Mutations in an antibody Fv against a DUF4406 domain protein, round by round

The target is a DUF4406 domain-containing protein from Lachnospiraceae: MGKSKLVYIASPYAGDVETNVQFAKAACRYAIGQGATPVAPHLLYPQILADGIPEEREAGLRMGLRVLEACDEIWLCGGRITLGMRVELATAESFELPVRRIRKI
The starting binder is an antibody Fv, with residues numbered sequentially along the heavy (H:) and light (L:) chains: VH: QVQLVQSGGEVKKPGASVKVSCKASGYIYTNLSISWVRQAPGQGLEWMGWILLVNGRPKYAQKVQGRVSMTIDTHTSTANMELRSLRSDDTAVYYCAKNELLFTEGKIIYDIDVWGQGTTVTVSS VL: DVVMTQSPLSLPVTLGQPASISCRSSQSLVSSNGNNYLSWFQQRPGQSPRRLIYKASNRDSGVPDRFSGSGSGTDFTLKISRVEAEDVGVYYCMQSLQPPPTFGGGTKVEIK

Computed backbone of the complex, before any changes:
Amino acid sequence: MGKSKLVYIASPYAGDVETNVQFAKAACRYAIGQGATPVAPHLLYPQILADGIPEEREAGLRMGLRVLEACDEIWLCGGRITLGMRVELATAESFELPVRRIRKI
Amino acid sequence: QVQLVQSGGEVKKPGASVKVSCKASGYIYTNLSISWVRQAPGQGLEWMGWILLVNGRPKYAQKVQGRVSMTIDTHTSTANMELRSLRSDDTAVYYCAKNELLFTEGKIIYDIDVWGQGTTVTVSS
Amino acid sequence: DVVMTQSPLSLPVTLGQPASISCRSSQSLVSSNGNNYLSWFQQRPGQSPRRLIYKASNRDSGVPDRFSGSGSGTDFTLKISRVEAEDVGVYYCMQSLQPPPTFGGGTKVEIK
């Protein structure tokens, strides 16, 4: 029996943070139901680093991209593809990671 | 605002290498991808490749594949392009340019929105 | 690669009169979202290029409203409603939808 795929969950965060966090959790739950192991750095690093401090926001983004490198796939979740998600996708493409689009949960 | 400042012009002999640097200021870190574009005297624009500044991974134009290296120096926020085995037809103005990352059809598209001032490279015997 | 063909190669214009530059692509530049991924650049003598128009019809920040872009699919036009002296230079179209990005050959605008 092989390991489940490690899947990077890309979804909006900034703006309506409360709504976006609930959506990211739902996307992770969807991935679990599909037999994948989800990782959502934007659910983790904002609890540790201050998103309002530019240096800490950049550190969180860089750590998230390091996590992405270790993942098997990236899943773009939601109807809106934000600038942050575009950077994540460009990074995933540079690693030749498979991309999946999940418009609705 | 992003500004791109390039290194000075160079004169090289055929067979040599040249390294052009491009220092980015403004939104340096996670939001930058840099294209390199050259323009031979009296000619149009030719895309050479791009590099993601966040992780230093490049993609090269097929025509220059094998002769070009694009790198970053994260301490100085500087992108570098090295072109090896120079020929006289490599004489051109070399531009670095900031990409604008757009999304469509499940992929990233790389437009160009900000240009450096250009670096003249002359290859003569 | 997508071939971008511009016409005319040289465009002498009279100050205050309109100018029109054509760009044609060998493949459609409209994506599934309806946008046309065609940009226009101005290169004044001795200067680096400057983006004027993106997505076929959107003026970039700080670009005078005498510049407008139009077209869809494979045929695109850059118009200058009233040419001014500072509009002298070479104009390039570029497509970004199909890698690698490719430029048109340029249209040189000169004052008569």
All structures here, and all gains, losses and null results in binding, are computational estimates, not measurements.

1. What happens when three CDR-H3 residues change together, by H:L101N, H:F103Y and H:Y110P? H:Leu101 makes a backbone hydrogen bond to the target's Arg86 and packs against its Val87. H:Phe103 covers the target's Leu76, Ile81, Arg86 and Leu89, while H:Tyr110 only grazes Ala90. Predicted affinity decreases sharply, and the baseline stays as it is. The new side chains have no reliable modelled position, so their contacts cannot be read. Polar Asn may suit the surface near Val87 less well than Leu, but the round cannot separate the three mutations.

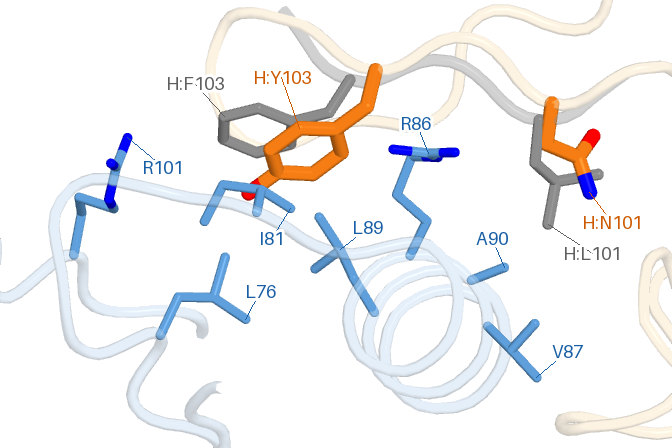
H:L101N and H:F103Y laid onto the earlier design's pose, with the new side chains in orange, the old in gray, and target residues including Arg86, Val87 and Leu89 in blue. Here and below, any dashes link polar atoms that lie close in one sampled model; the text counts only contacts that most of the models share.

2. Can a greasy side chain replace a polar one that already has a hydrogen bond? In CDR-H2, H:Asn55 bonds to the target's Ser94, and the mutation is H:N55I. It is predicted to strengthen binding, so H:Ile55 joins the baseline. The new side chain packs against the target's Thr91 and Phe95. This comes despite the loss of H:Tyr29's contacts with Arg62 and H:Leu101's packing on Val87. The likely reason is that nonpolar Ile suits the surface beside Phe95 better than Asn does.

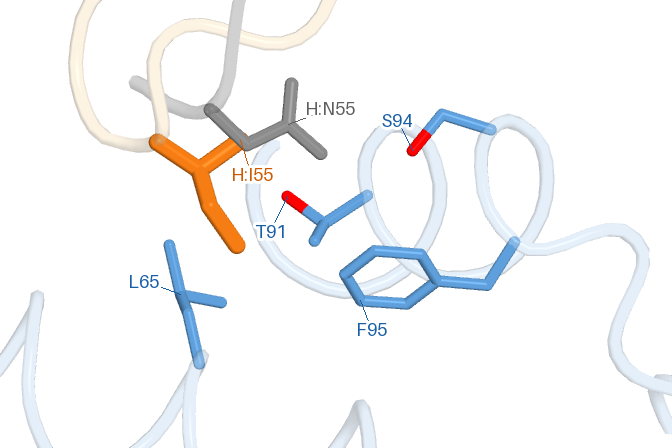
H:N55I beside the target's Leu65, Thr91, Ser94 and Phe95.

3. How much do two CDR-H1 tyrosines matter, and is there room for a third in CDR-H3? The mutations are H:Y27M, H:Y29G and H:G106Y. H:Tyr27 packs on the target's Pro54 and its side chain bonds to that residue's backbone. H:Tyr29 packs on and hydrogen-bonds to Glu58, and H:Gly106 sits lightly near Leu89 and Glu93. Predicted binding is greatly reduced, and the baseline stands. No dependable placement emerges for the new residues. Gly at 29 removes a whole aromatic side chain, which may contribute, but the blame cannot be divided.

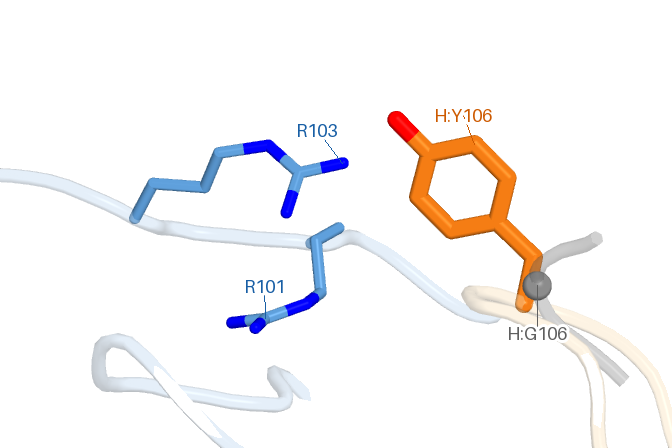
H:G106Y near the target's Arg101 and Arg103.

4. Does reshaping a side chain matter where it has no steady contact? H:Ile28, in CDR-H1, is such a residue, and H:I28L swaps it for another greasy side chain of the same size. Predicted binding is unchanged, and the baseline keeps Ile. H:Leu28 finds no steady target contact either, which probably explains the flat result.

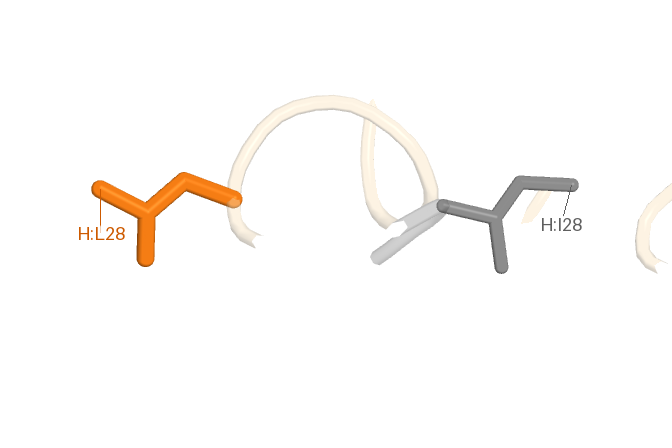
H:I28L, with the old binder laid onto the new pose and no target residue close enough to be drawn.

5. What if one positive charge replaces another? H:K107R does this in CDR-H3, where H:Lys107 lies only lightly against the target's Leu89 and Glu93. Predicted affinity holds level, and Lys stays in the baseline. H:Arg107 has the same light contacts, while H:Leu101 gains packing on Arg86 and H:Phe103 on Leu76. Keeping the charge likely keeps the behavior.

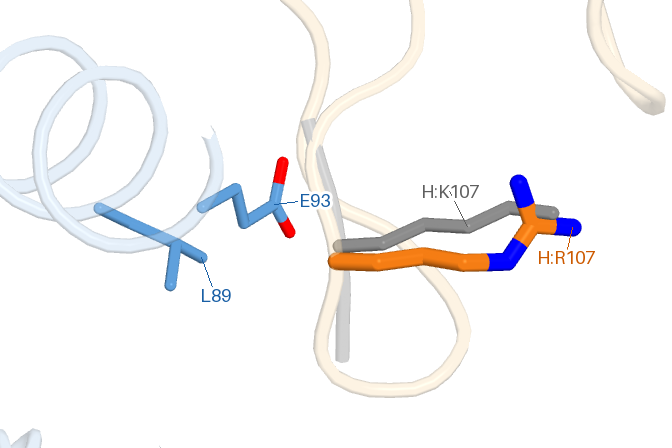
H:K107R beside the target's Leu89 and Glu93.

6. Can a light-chain mutation away from the target make a difference? L:Asp60, in CDR-L2, has no steady contact, and L:D60A removes its charge. The prediction shows no real change, so the baseline is kept. L:Ala60 touches nothing on the target either. A few heavy-chain contacts shift, including H:Arg57's bond to Ser94, which passes from its side chain to its backbone. None of this moves the outcome.

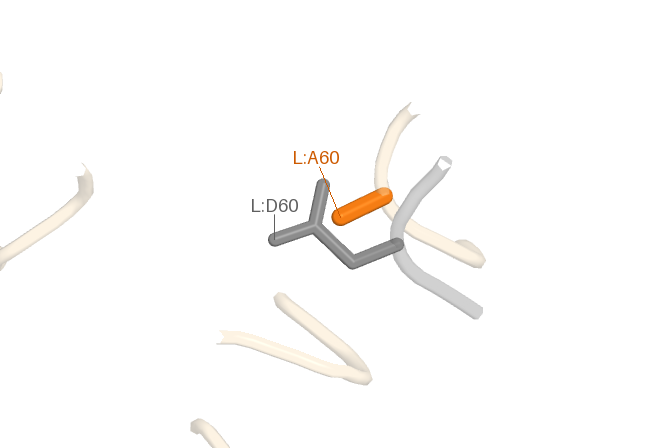
L:D60A, with no target residue close enough to be drawn.

7. What follows from H:Y27L, H:L32R and H:R57L together? H:Tyr27 touches the target's Pro54, and H:Leu32 packs on Val87. In CDR-H2, H:Arg57 hydrogen-bonds through its side chain to both the backbone and side chain of Ser94, and packs on Ser94 and Phe95. The trio is predicted to weaken binding, and the baseline remains. H:Leu27 loses its steady contact, H:Arg32 only brushes Val87, and H:Leu57 keeps the packing without the hydrogen bonds. A charged Arg facing nonpolar Val87 is a plausible cost, though not one this round isolates.

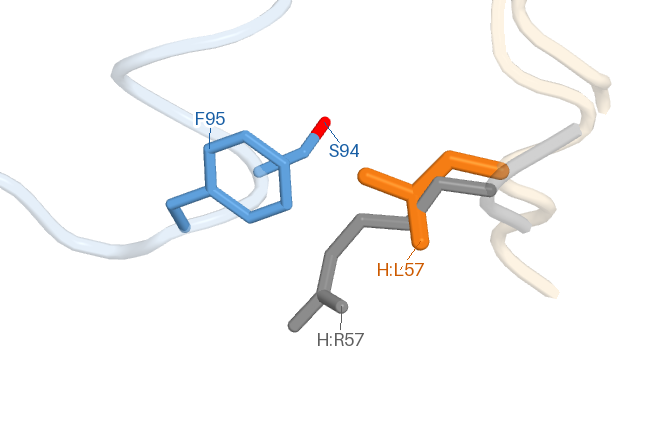
H:R57L beside the target's Ser94 and Phe95.

8. Would a different trio fare otherwise: H:Y27K, H:L32F and H:L52M? The first two residues again start from Pro54 and Val87, while H:Leu52, in CDR-H2, packs on the target's Ala90. Predicted binding is unchanged, and the baseline is too. H:Lys27 and H:Phe32 have no steady contact, yet H:Met52 still packs on Ala90. Gains elsewhere, such as H:Ile55 reaching Arg66, may offset the losses. The contacts do not settle it.

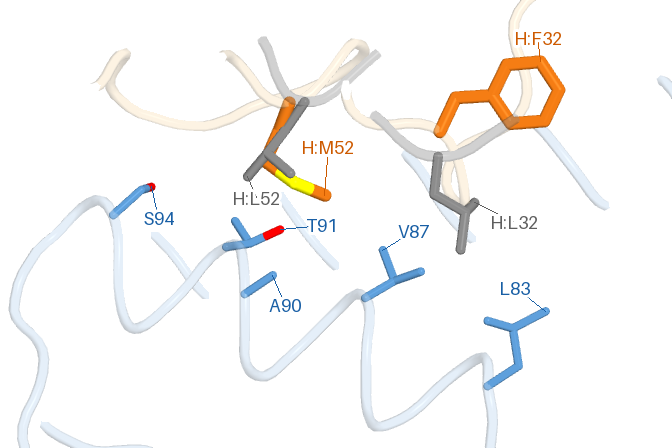
H:L32F and H:L52M near the target's Leu83, Val87, Ala90, Thr91 and Ser94.

9. Is greasiness alone enough at H:Phe103, which packs on the target's Ile81, Arg86 and Leu89? H:F103L tests this by keeping the side chain nonpolar but removing the ring. Predicted affinity decreases, and Phe stays in the baseline. H:Leu103 still packs on Ile81 but loses Arg86 and Leu89, probably because it is smaller and lacks the flat aromatic face.

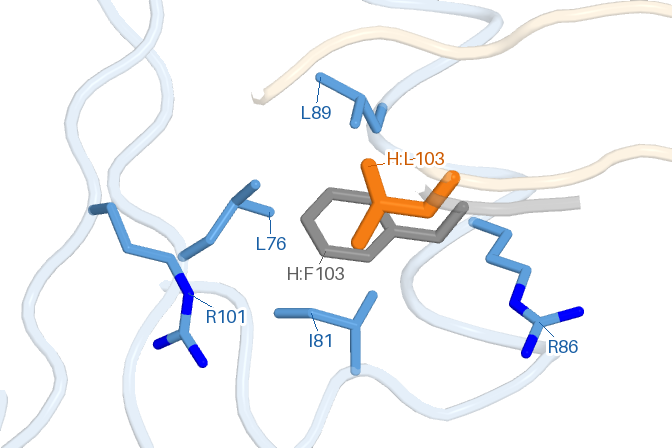
H:F103L among the target's Leu76, Ile81, Arg86, Leu89 and Arg101.

10. What if the ring at 103 stays but gains a hydroxyl, alongside two CDR-H1 changes? The mutations are H:T30D, H:L32F and H:F103Y. H:Thr30 has no steady contact, H:Leu32 packs on Val87, and H:Phe103 covers Ile81, Arg86 and Leu89. Predicted binding is improved, and all three enter the baseline. H:Tyr103 keeps every one of those contacts, H:Phe32 packs on both Leu65 and Val87, and H:Asp30 lies lightly near Leu83. H:Ile28 and H:Tyr29 also gain packing, on Leu61 and on Leu83 and Gly84. Added aromatic surface at 32 may help, but the credit is shared.

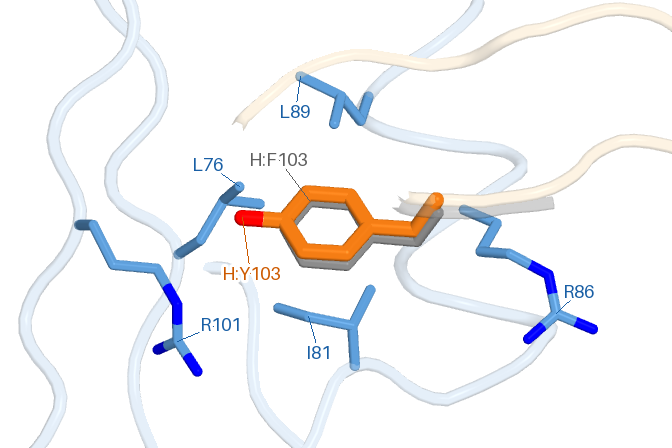
H:F103Y among the target's Leu76, Ile81, Arg86, Leu89 and Arg101.

11. Does position 57 need a long, charged side chain? In the new baseline, H:Arg57 makes a backbone hydrogen bond to Ser94 and packs on Ser94 and Phe95. H:R57T shortens it and removes the charge. Predicted affinity stays put, and Arg is retained. H:Thr57 gives up Phe95 but keeps the backbone bond, and its side chain adds a hydrogen bond to the backbone of Ser94. That polar contact may make up for the lost packing.

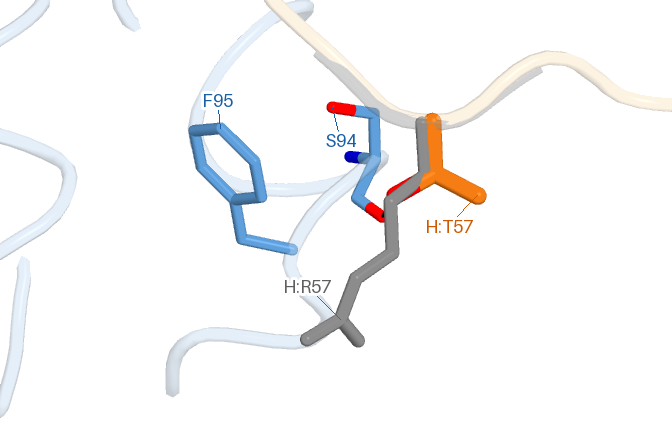
H:R57T beside the target's Ser94 and Phe95.

12. Can larger rings at two positions accompany a polar residue at a third? The mutations are H:Y29W, H:K107Y and H:I108N. H:Tyr29 packs on the target's Leu61, Leu83, Gly84 and Val87, and H:Lys107 sits lightly near Leu89 and Glu93. H:Ile108 packs on Arg86, Leu89, Ala90 and Glu93, with a backbone hydrogen bond to Glu93. The trio is predicted to weaken binding severely, so the baseline stands. H:Trp29 swaps Leu83 and Gly84 for the target's Arg57, and H:Tyr107 changes little. H:Asn108 keeps its backbone bond and gains a side-chain bond to Arg86's backbone, but packs only on Leu89. Lost nonpolar packing at 108 is a likely contributor, not a proven one.

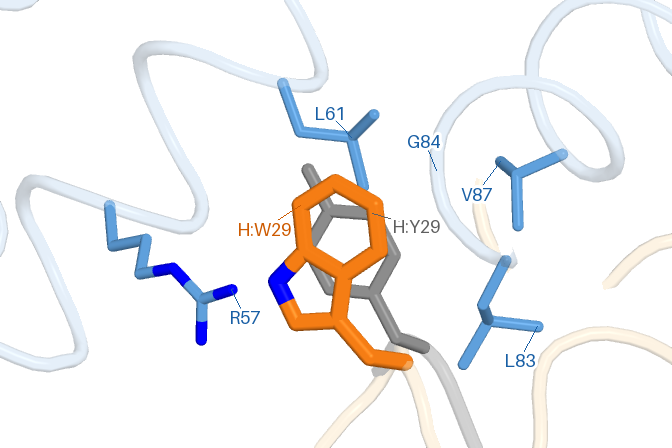
H:Y29W near the target's Arg57, Leu61, Leu83, Gly84 and Val87.

13. Could an acid at 103 pair with the target's Arg86? H:Tyr103 packs on that Arg, Ile81 and Leu89, and H:Y103D is the only mutation. Predicted affinity falls steeply, and Tyr stays. H:Asp103 has no trustworthy modelled position, so no pairing can be claimed. Asp is small, charged and ringless, and so probably a poor partner for Ile81 and Leu89.

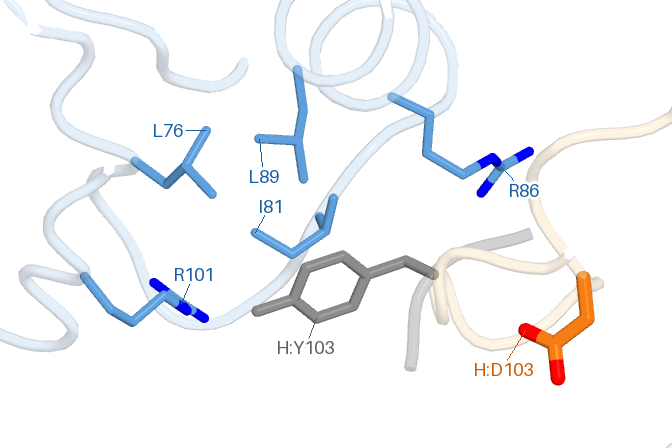
H:Y103D laid onto the earlier design's pose, near the target's Leu76, Ile81, Arg86, Leu89 and Arg101.

14. Can new tyrosines nearby rescue that acid? H:Y103D returns with H:L52Y and H:L101Y. H:Leu52 packs on Thr91, H:Leu101 packs on Val87 and bonds through its backbone to Arg86, and H:Tyr103 has the contacts just described. Predicted binding is again drastically reduced, and the baseline is unchanged. The new residues cannot be placed reliably. Since H:Y103D is costly alone, this round says little about either tyrosine.

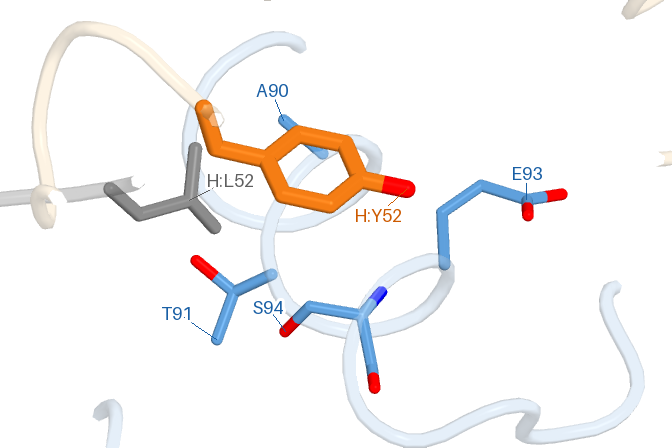
H:L52Y near the target's Ala90, Thr91, Glu93 and Ser94.

The best design is therefore the baseline from round 10, carrying H:N55I, H:T30D, H:L32F and H:F103Y, and predicted to bind better than the start: VH: QVQLVQSGGEVKKPGASVKVSCKASGYIYDNFSISWVRQAPGQGLEWMGWILLVIGRPKYAQKVQGRVSMTIDTHTSTANMELRSLRSDDTAVYYCAKNELLYTEGKIIYDIDVWGQGTTVTVSS VL: DVVMTQSPLSLPVTLGQPASISCRSSQSLVSSNGNNYLSWFQQRPGQSPRRLIYKASNRDSGVPDRFSGSGSGTDFTLKISRVEAEDVGVYYCMQSLQPPPTFGGGTKVEIK

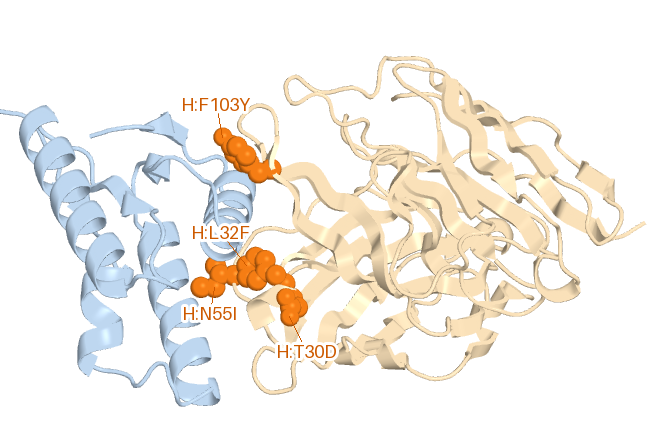
The whole final complex, with the target in pale blue, the binder in pale orange, and the side chains that differ from the start as orange spheres.

What does this target want from a binder? The predictions favor a heavy chain that covers a largely nonpolar patch, edged by Arg86, Glu93 and Ser94. Position 103 is the clearest lesson: it needs a large aromatic ring over Ile81, Arg86 and Leu89. Leu is too little there, and Asp should be avoided. Position 55 favors nonpolar Ile over Asn. Position 32 seems to suit a greasy side chain near Val87, and Arg there is a risk, though it was only tried in company. Keeping Tyr at 29, Leu at 101 and Ile at 108 is prudent, since their replacements appear only in losing combinations. Position 57 accepts Arg or Thr, both of which can hydrogen-bond to Ser94. Gentle swaps at H:28, H:107 and L:60 change little, so they offer freedom rather than affinity. Whether any of these designs truly binds remains unknown.